# Fitting a two-helix minibinder to a Rhizobium MEKHLA domain

How does a small protein grip a surface that is part oily helix and part polar loop? Hydrophobic side chains favor burial, while exposed backbone groups and charges need partners to replace the water they lose. This site, on a MEKHLA domain-containing protein from an unclassified Rhizobium, presents both problems side by side.

Target sequence: MRTELPEPTGLAIDPEFFKLLMGSFLRLVGRPLLEMGNGQSFGPDSLYRSTSTVILAHDTAPDPRFIYANIAAQQRFEYAWDEFIGMPSRLSAEAPDRAERQSLLEAVEHQGFIADYRGIRVKKSGKRFWMEHGVVWQLIDEAGDRHGQAAAFSSWTDL

Starting binder, 69 residues: QRRKTRRERRQERQAAKLRRAALYIYRNRGNFSPAELEVYISFFKDHASYTDNAEVVAAIRRFMLRFRQ

Backbone model:
Amino acid sequence: MRTELPEPTGLAIDPEFFKLLMGSFLRLVGRPLLEMGNGQSFGPDSLYRSTSTVILAHDTAPDPRFIYANIAAQQRFEYAWDEFIGMPSRLSAEAPDRAERQSLLEAVEHQGFIADYRGIRVKKSGKRFWMEHGVVWQLIDEAGDRHGQAAAFSSWTDL
Amino acid sequence: QRRKTRRERRQERQAAKLRRAALYIYRNRGNFSPAELEVYISFFKDHASYTDNAEVVAAIRRFMLRFRQ
Repeated sequence: MRTELPEPTGLAIDPEFFKLLMGSFLRLVGRPLLEMGNGQSFGPDSLYRSTSTVILAHDTAPDPRFIYANIAAQQRFEYAWDEFIGMPSRLSAEAPDRAERQSLLEAVEHQGFIADYRGIRVKKSGKRFWMEHGVVWQLIDEAGDRHGQAAAFSSWTDL
Repeated sequence: QRRKTRRERRQERQAAKLRRAALYIYRNRGNFSPAELEVYISFFKDHASYTDNAEVVAAIRRFMLRFRQ
């Protein structure tokens, strides 16, 4: 069973991905993603080790696959890093109706993000929960190149 | 009068968002560690070099100087 939390690898420790994720949020959403207020350092490890804010990201493939999931995400969804990375992102959510999904995609494409998003998510166990007040944003670097899409939330309602 | 490009409009929206974020962080600076403030200040400095709007650049830089005090 891959429920262990091994040493962080890949994008979990990548300073360029940290810059992309934090910077894209600042540029599109207009506020800091994290407001931790403690510690003597702040970098990729701070983002990865957060247990209060779930942070996920997937790539730009037609059937997008996860490329990042911090500790909070791994705990909330019950997937370890090596189970999460490469998994189709669609498997972690219930499909909304087509009109609702289209509206979400249009908002993200138009302004690059949507906030206060509520959606049903599915854990490895099959248990469901409402993601509350989620933010979904495009991972667009300073040159304008798109690298994926990220989501963050700090509250949920178990079903 | 020259019509703004799609790139210029995108940069202006991003600069406005960064100004909003800078104001938020300044007002709530007690909620951030010094290390956090340094990281966010570096993001503002990086972005200020990309926009062509001089008034937006000046406003961002003026707010960022407050984090140096």

The binder's first helix lies along target residues Leu26 to Glu35. A short loop leads into its second helix, which crosses the target helix bearing Phe18, Lys19 and Met22. Each design mutates the running best and is compared with it. Nothing here is measured: all structures and effects on binding come from a model.

## 1. Phe43Leu

Phe43Leu makes predicted affinity much higher. On the binder's second helix, leucine meets the same target residues as phenylalanine: Lys19, Met22 and Leu26. The smaller side chain may sit more comfortably against the target helix, though the contacts alone do not explain so large a gain. This becomes the running best.

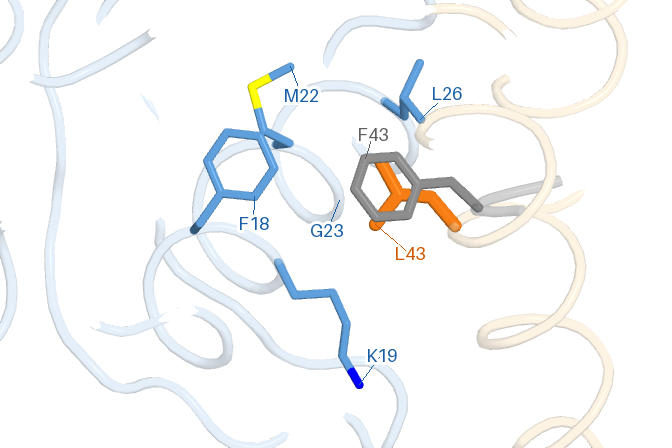
Phe43Leu beside target Lys19, Met22 and Leu26, with the old side chain gray, the new one orange and target residues blue. Each close-up shows one of several predicted models, with close polar atoms joined by dashes; the text goes by what most predictions agree on, which may be fewer bonds.

## 2. Phe32Pro + Leu43Met

With Phe32Pro + Leu43Met, the design is expected to be a much weaker binder. The model cannot place it reliably. The mutations remove both a loop ring that rests on target Pro32 and Glu35 and the leucine facing the target helix. Proline also restricts the backbone, but either change could be responsible.

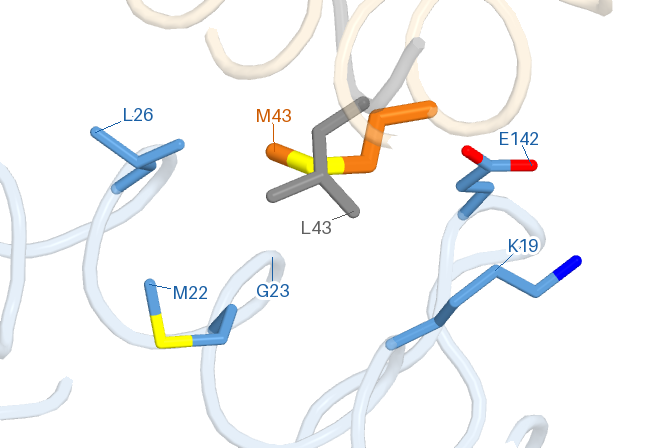
Leu43Met near target Lys19, Met22 and Leu26.

## 3. Arg20Gln

Arg20Gln leaves predicted affinity about the same. On the first helix, arginine hydrogen-bonds to the backbone of target Val29, whereas glutamine bonds to that of Gly30. One polar contact seems as good as the other, and Arg20 stays.

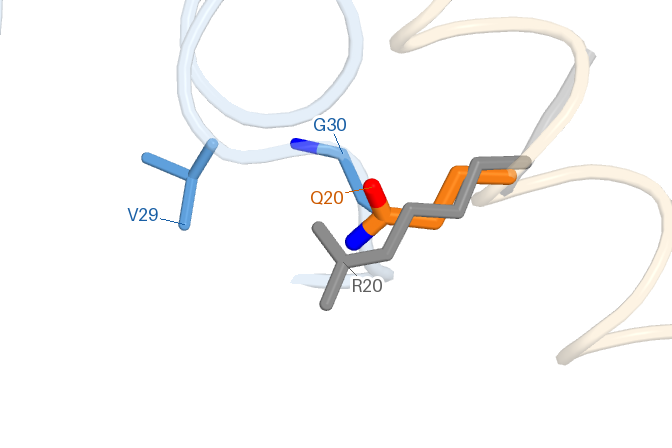
Arg20Gln beside target Val29 and Gly30.

## 4. Ile25Tyr

Ile25Tyr is computed to be strongly unfavorable. Isoleucine on the first helix rests against target Pro32, and with tyrosine no dependable arrangement of the complex emerges. The larger ring may not fit there.

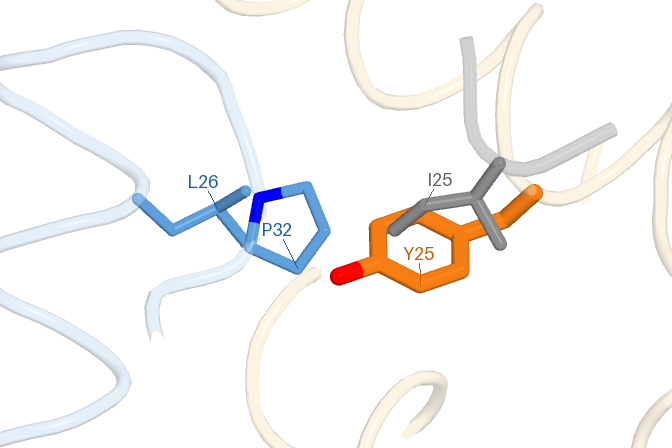
Ile25Tyr near target Leu26 and Pro32.

## 5. Phe32Asp

The modelled interaction gets much weaker with Phe32Asp. The binding geometry becomes uncertain, so new contacts cannot be read. Plausibly, aspartate both gives up the ring's cover over target Pro32 and brings a negative charge toward target Glu35.

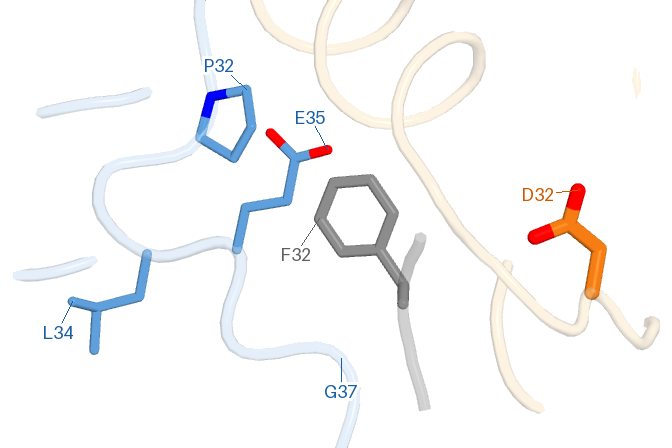
Phe32Asp, laid onto the earlier design's pose, near target Pro32 and Glu35.

## 6. Gln14Glu

Gln14Glu is expected to help. Glutamine on the first helix touches target Arg27, but glutamate holds no persistent target contact, so a salt bridge is not the evident cause. Elsewhere, binder Tyr40 gains a hydrogen bond to the backbone of target Leu33, and binder His47 gains one to target Glu142. The benefit may come indirectly from a shift in seating. Glu14 joins the running best.

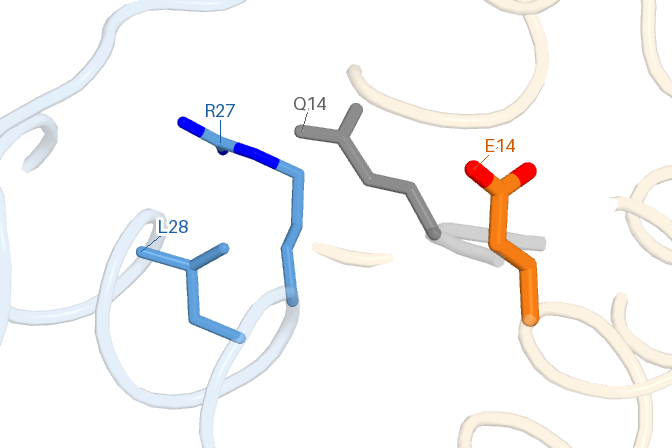
Gln14Glu near target Arg27 and Leu28.

## 7. Arg20Gln + Tyr40His

Predicted affinity is lower for Arg20Gln + Tyr40His. Position 20 only grazes the target with either residue. On the second helix, Tyr40 lies against target Met22 and Pro32 and hydrogen-bonds to the backbone of Leu33 and Leu34, while the shorter histidine keeps only Pro32. Since Arg20Gln alone was neutral on an earlier background, losing tyrosine is the likelier cause.

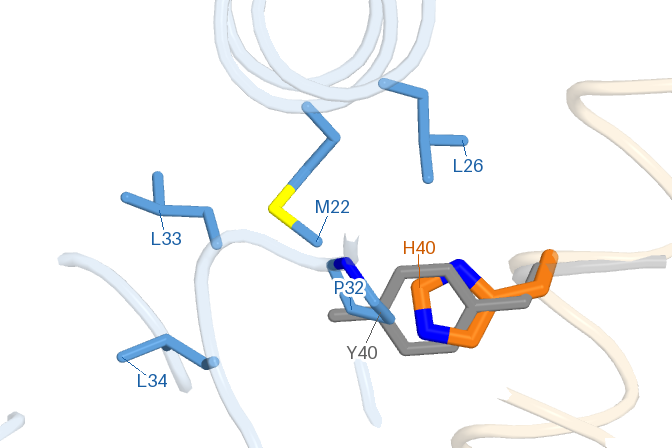
Tyr40His among target Met22, Pro32, Leu33 and Leu34.

## 8. Phe32Tyr + Tyr50Leu

Phe32Tyr + Tyr50Leu is expected to give a weaker binder. The loop's new tyrosine still touches target Glu35 but leaves Pro32. On the second helix, Leu50 meets target Glu142 as tyrosine did, now without a polar group. The lost proline contact is a suspect, but the two effects cannot be separated.

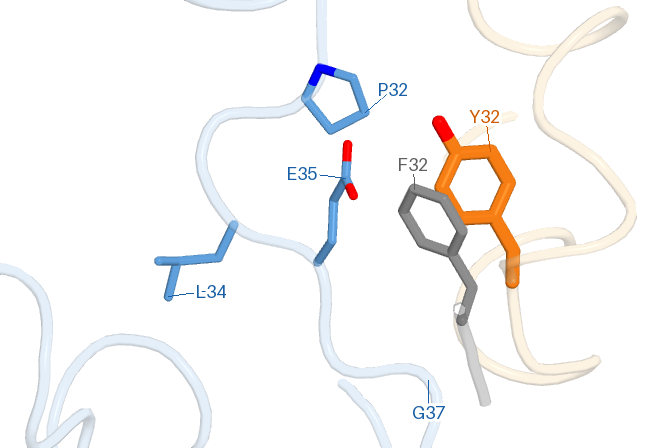
Phe32Tyr near target Pro32 and Glu35.

## 9. Lys17Asn

Lys17Asn is expected to hurt. Lysine on the first helix runs along target Leu28, Val29 and Gly30, hydrogen-bonding to the Leu28 backbone. Asparagine keeps that bond and adds one to the target's Arg27 backbone, but no longer lies against Leu28 or Val29. Binder Tyr40 also loses its bond to target Leu33. Lysine's long carbon chain may be worth more than an extra hydrogen bond.

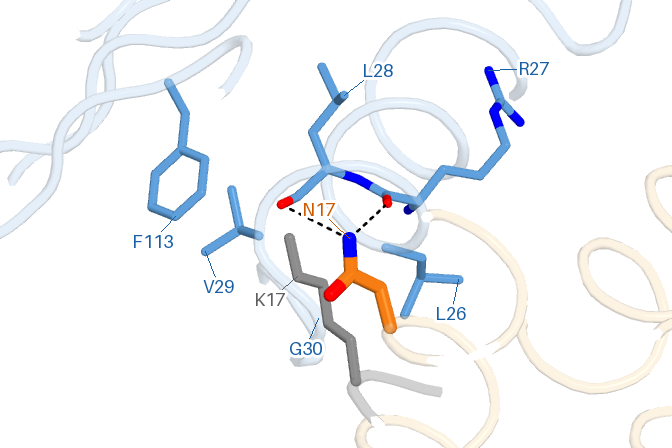
Lys17Asn along target Arg27, Leu28, Val29 and Gly30.

## 10. Leu18Met + His47Tyr

For Leu18Met + His47Tyr, the modelled interaction gets stronger. On the first helix, methionine settles against target Arg27, which leucine only brushed. On the second, Tyr47 keeps histidine's contact with that arginine but gives up target Glu142. Binder Tyr50 now also touches Arg27 and hydrogen-bonds to it.

Arginine's carbon stem and flat, charged tip suit methionine and aromatic neighbors, so enclosing it may explain the gain. Neither mutation can be credited alone, and both enter the running best.

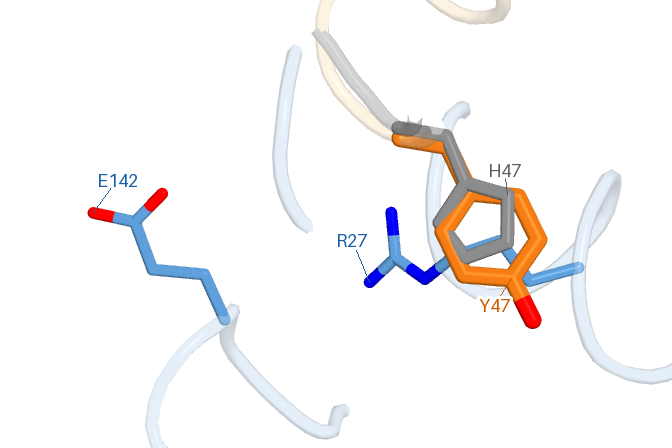
His47Tyr near target Arg27 and Glu142.

## 11. Ser33Tyr

Ser33Tyr lowers predicted affinity. Serine in the binder's loop touches target Asn38, and tyrosine extends to Gly39 as well. Meanwhile, binder Tyr24 stops packing against target Glu35 and binder Asn31 loses its bond to it, hinting that the added bulk disturbs the neighboring fit.

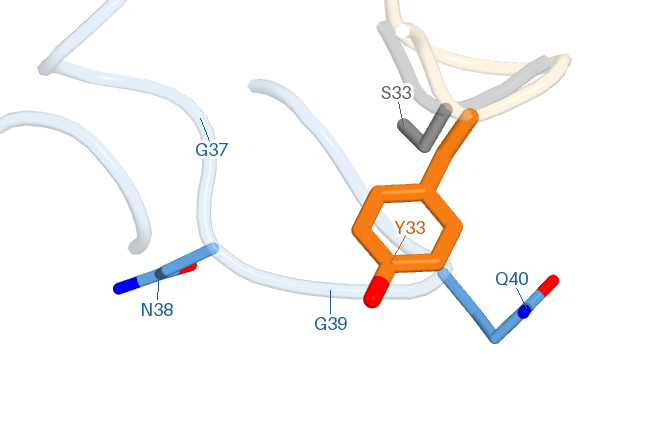
Ser33Tyr beside target Asn38 and Gly39.

## 12. Leu43Gln

Leu43Gln is expected to be a much weaker binder. In the running best, leucine nestles against target Lys19, Met22 and Gly23. Glutamine touches Gly23 and Leu26 and hydrogen-bonds to Arg27, but abandons Lys19 and Met22. A polar amide is apparently a poor trade for compact hydrophobic packing here.

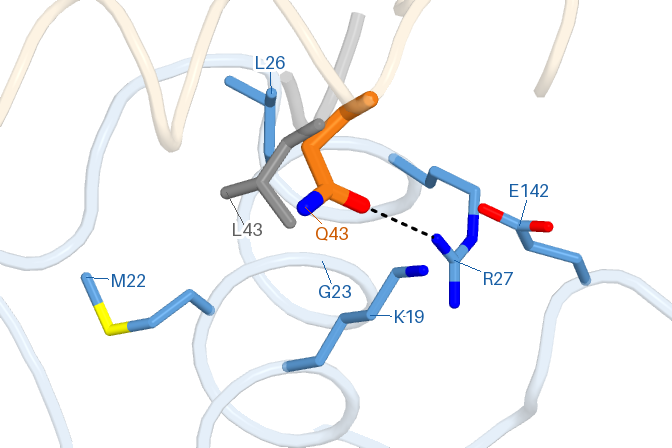
Leu43Gln near target Lys19, Met22, Gly23, Leu26 and Arg27.

## 13. Glu36Asp

Glu36Asp is computed to be unfavorable. Early in the second helix, glutamate hydrogen-bonds to the backbone of target Met36 and Gly37 and leans on Met36 and Phe42. Aspartate retains only the Met36 packing. With the same charge and one carbon fewer, it probably falls short of the other partners.

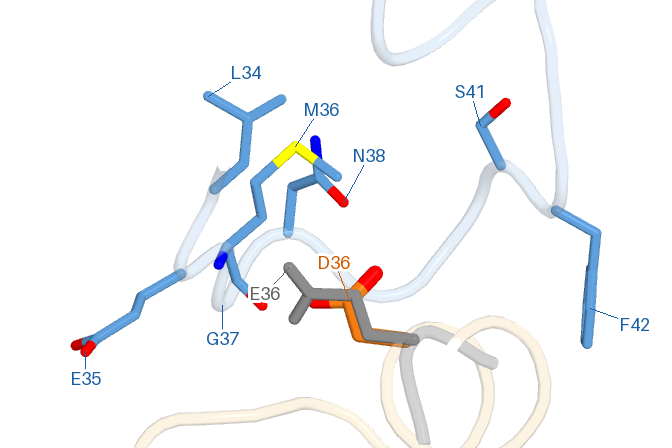
Glu36Asp near target Met36, Gly37 and Phe42.

## 14. Glu36Leu

Glu36Leu makes little difference to predicted affinity. Leucine cannot form glutamate's side-chain hydrogen bonds, but it touches target Glu35 and, unlike aspartate, keeps Phe42. Nonpolar packing seems to compensate. Glu36 stays.

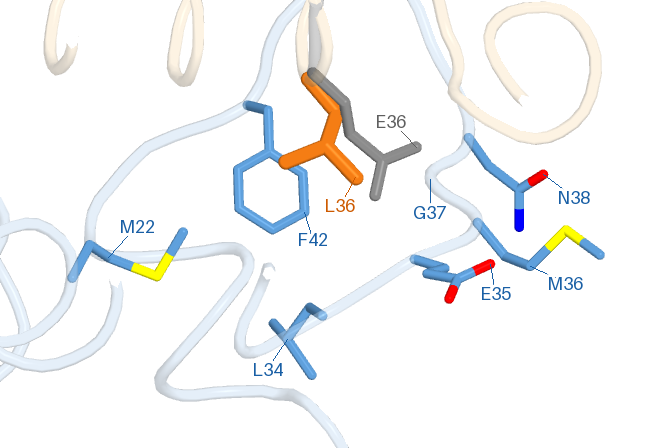
Glu36Leu near target Glu35 and Phe42.

## 15. Glu36Met

With Glu36Met, the modelled interaction is essentially unchanged. Methionine exchanges glutamate's hydrogen bonds for contact with target Leu34, Glu35 and Gly37, and it too reaches Phe42. The running best keeps glutamate, though its charge appears dispensable.

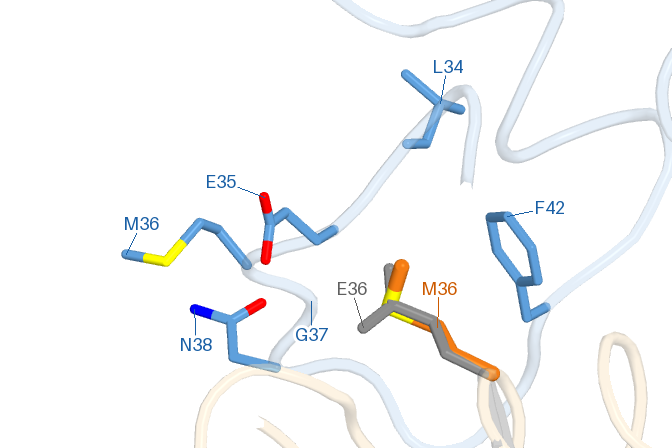
Glu36Met among target Leu34, Glu35, Gly37 and Phe42.

## 16. Ala35Tyr

Ala35Tyr is computed to be roughly neutral. Alanine near the start of the second helix touches target Ser41 and Phe42, and tyrosine adds Gly39 and Gln40. There seems to be room for a ring but little reward for covering this polar loop, so Ala35 remains.

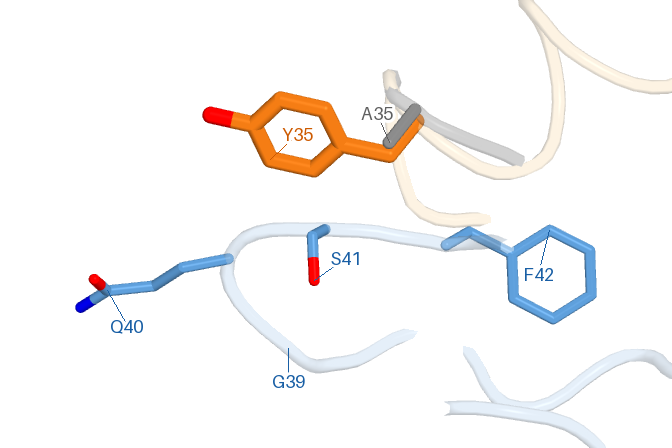
Ala35Tyr along target Gly39, Gln40, Ser41 and Phe42.

## 17. Asn31Ser

Predicted affinity holds about steady with Asn31Ser. At the end of the first helix, serine touches and hydrogen-bonds to target Glu35 just as asparagine does. Either small donor appears adequate, and Asn31 is retained.

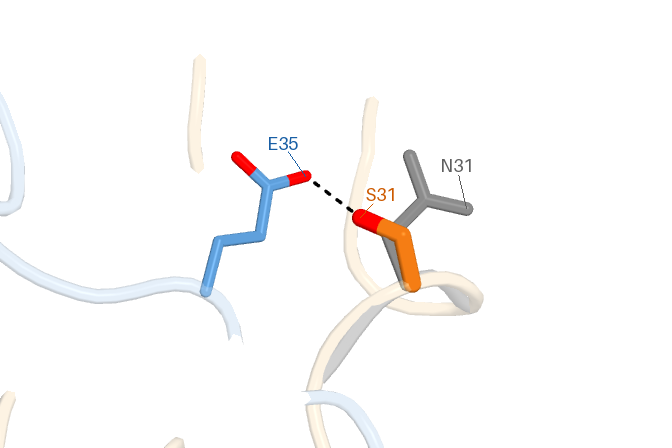
Asn31Ser beside target Glu35.

## 18. Phe32Asn

Phe32Asn is expected to hurt badly. Where phenylalanine covers target Pro32 and Glu35, asparagine only skims Glu35. Binder Asn31 and Tyr40 also lose their hydrogen bonds to target Glu35 and Leu33, respectively. Because asparagine is uncharged, repulsion cannot be the whole problem at this position, and the hydrophobic ring itself probably matters.

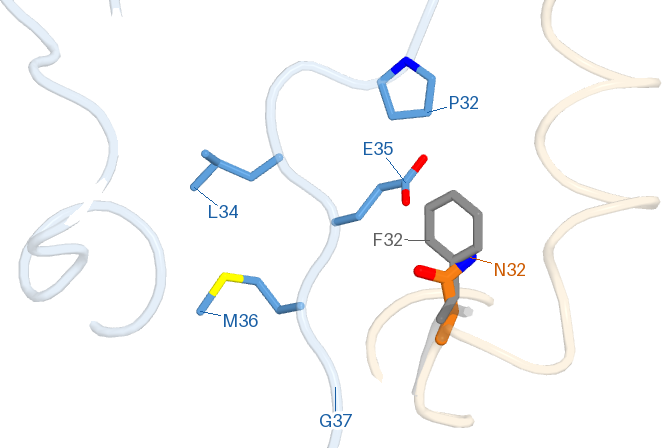
Phe32Asn near target Pro32 and Glu35.

## The overall best design

Design 10 is the best overall, carrying Gln14Glu + Leu18Met + Phe43Leu + His47Tyr. Its predicted affinity is much higher than that of the starting binder, and its interface is modelled with confidence.

Final sequence: QRRKTRRERRQEREAAKMRRAALYIYRNRGNFSPAELEVYISLFKDYASYTDNAEVVAAIRRFMLRFRQ

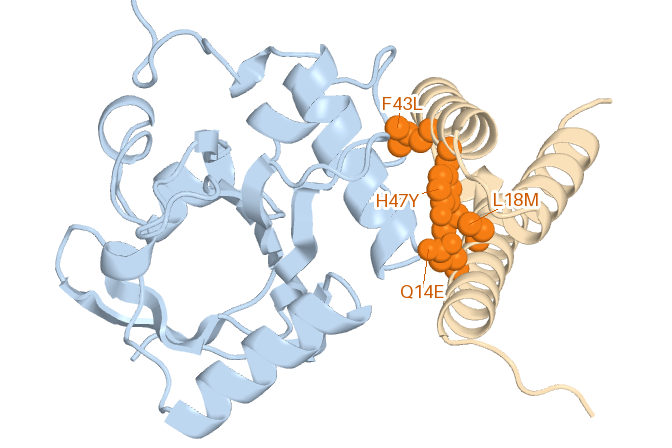
The whole final complex, with the target pale blue, the binder pale orange and side chains that differ from the start as orange spheres.

## What this target wants

The predictions favor well-fitted hydrophobic side chains at the center. Against the target helix at Lys19 and Met22, binder position 43 does better with leucine than with bulky phenylalanine or polar glutamine. Around target Pro32, the preferred binder residues are Ile25, Phe32 and Tyr40, whose hydroxyl can also reach the target's loop backbone. Avoid tyrosine at 25, small polar residues at 32 and probably histidine at 40.

Toward target Arg27, the model favors binder Met18 and Tyr47 as a pair, with Tyr50 alongside. It also prefers long lysine to asparagine at 17, and glutamate to glutamine at 14, though the latter effect seems indirect.

Binder position 36 appears to need a side chain that reaches target Phe42: glutamate, leucine and methionine serve, while aspartate falls short. Positions 20, 31 and 35 tolerate the substitutions tried, but serine is favored over tyrosine at 33. Extra contacts around the edge do not, by themselves, raise predicted affinity.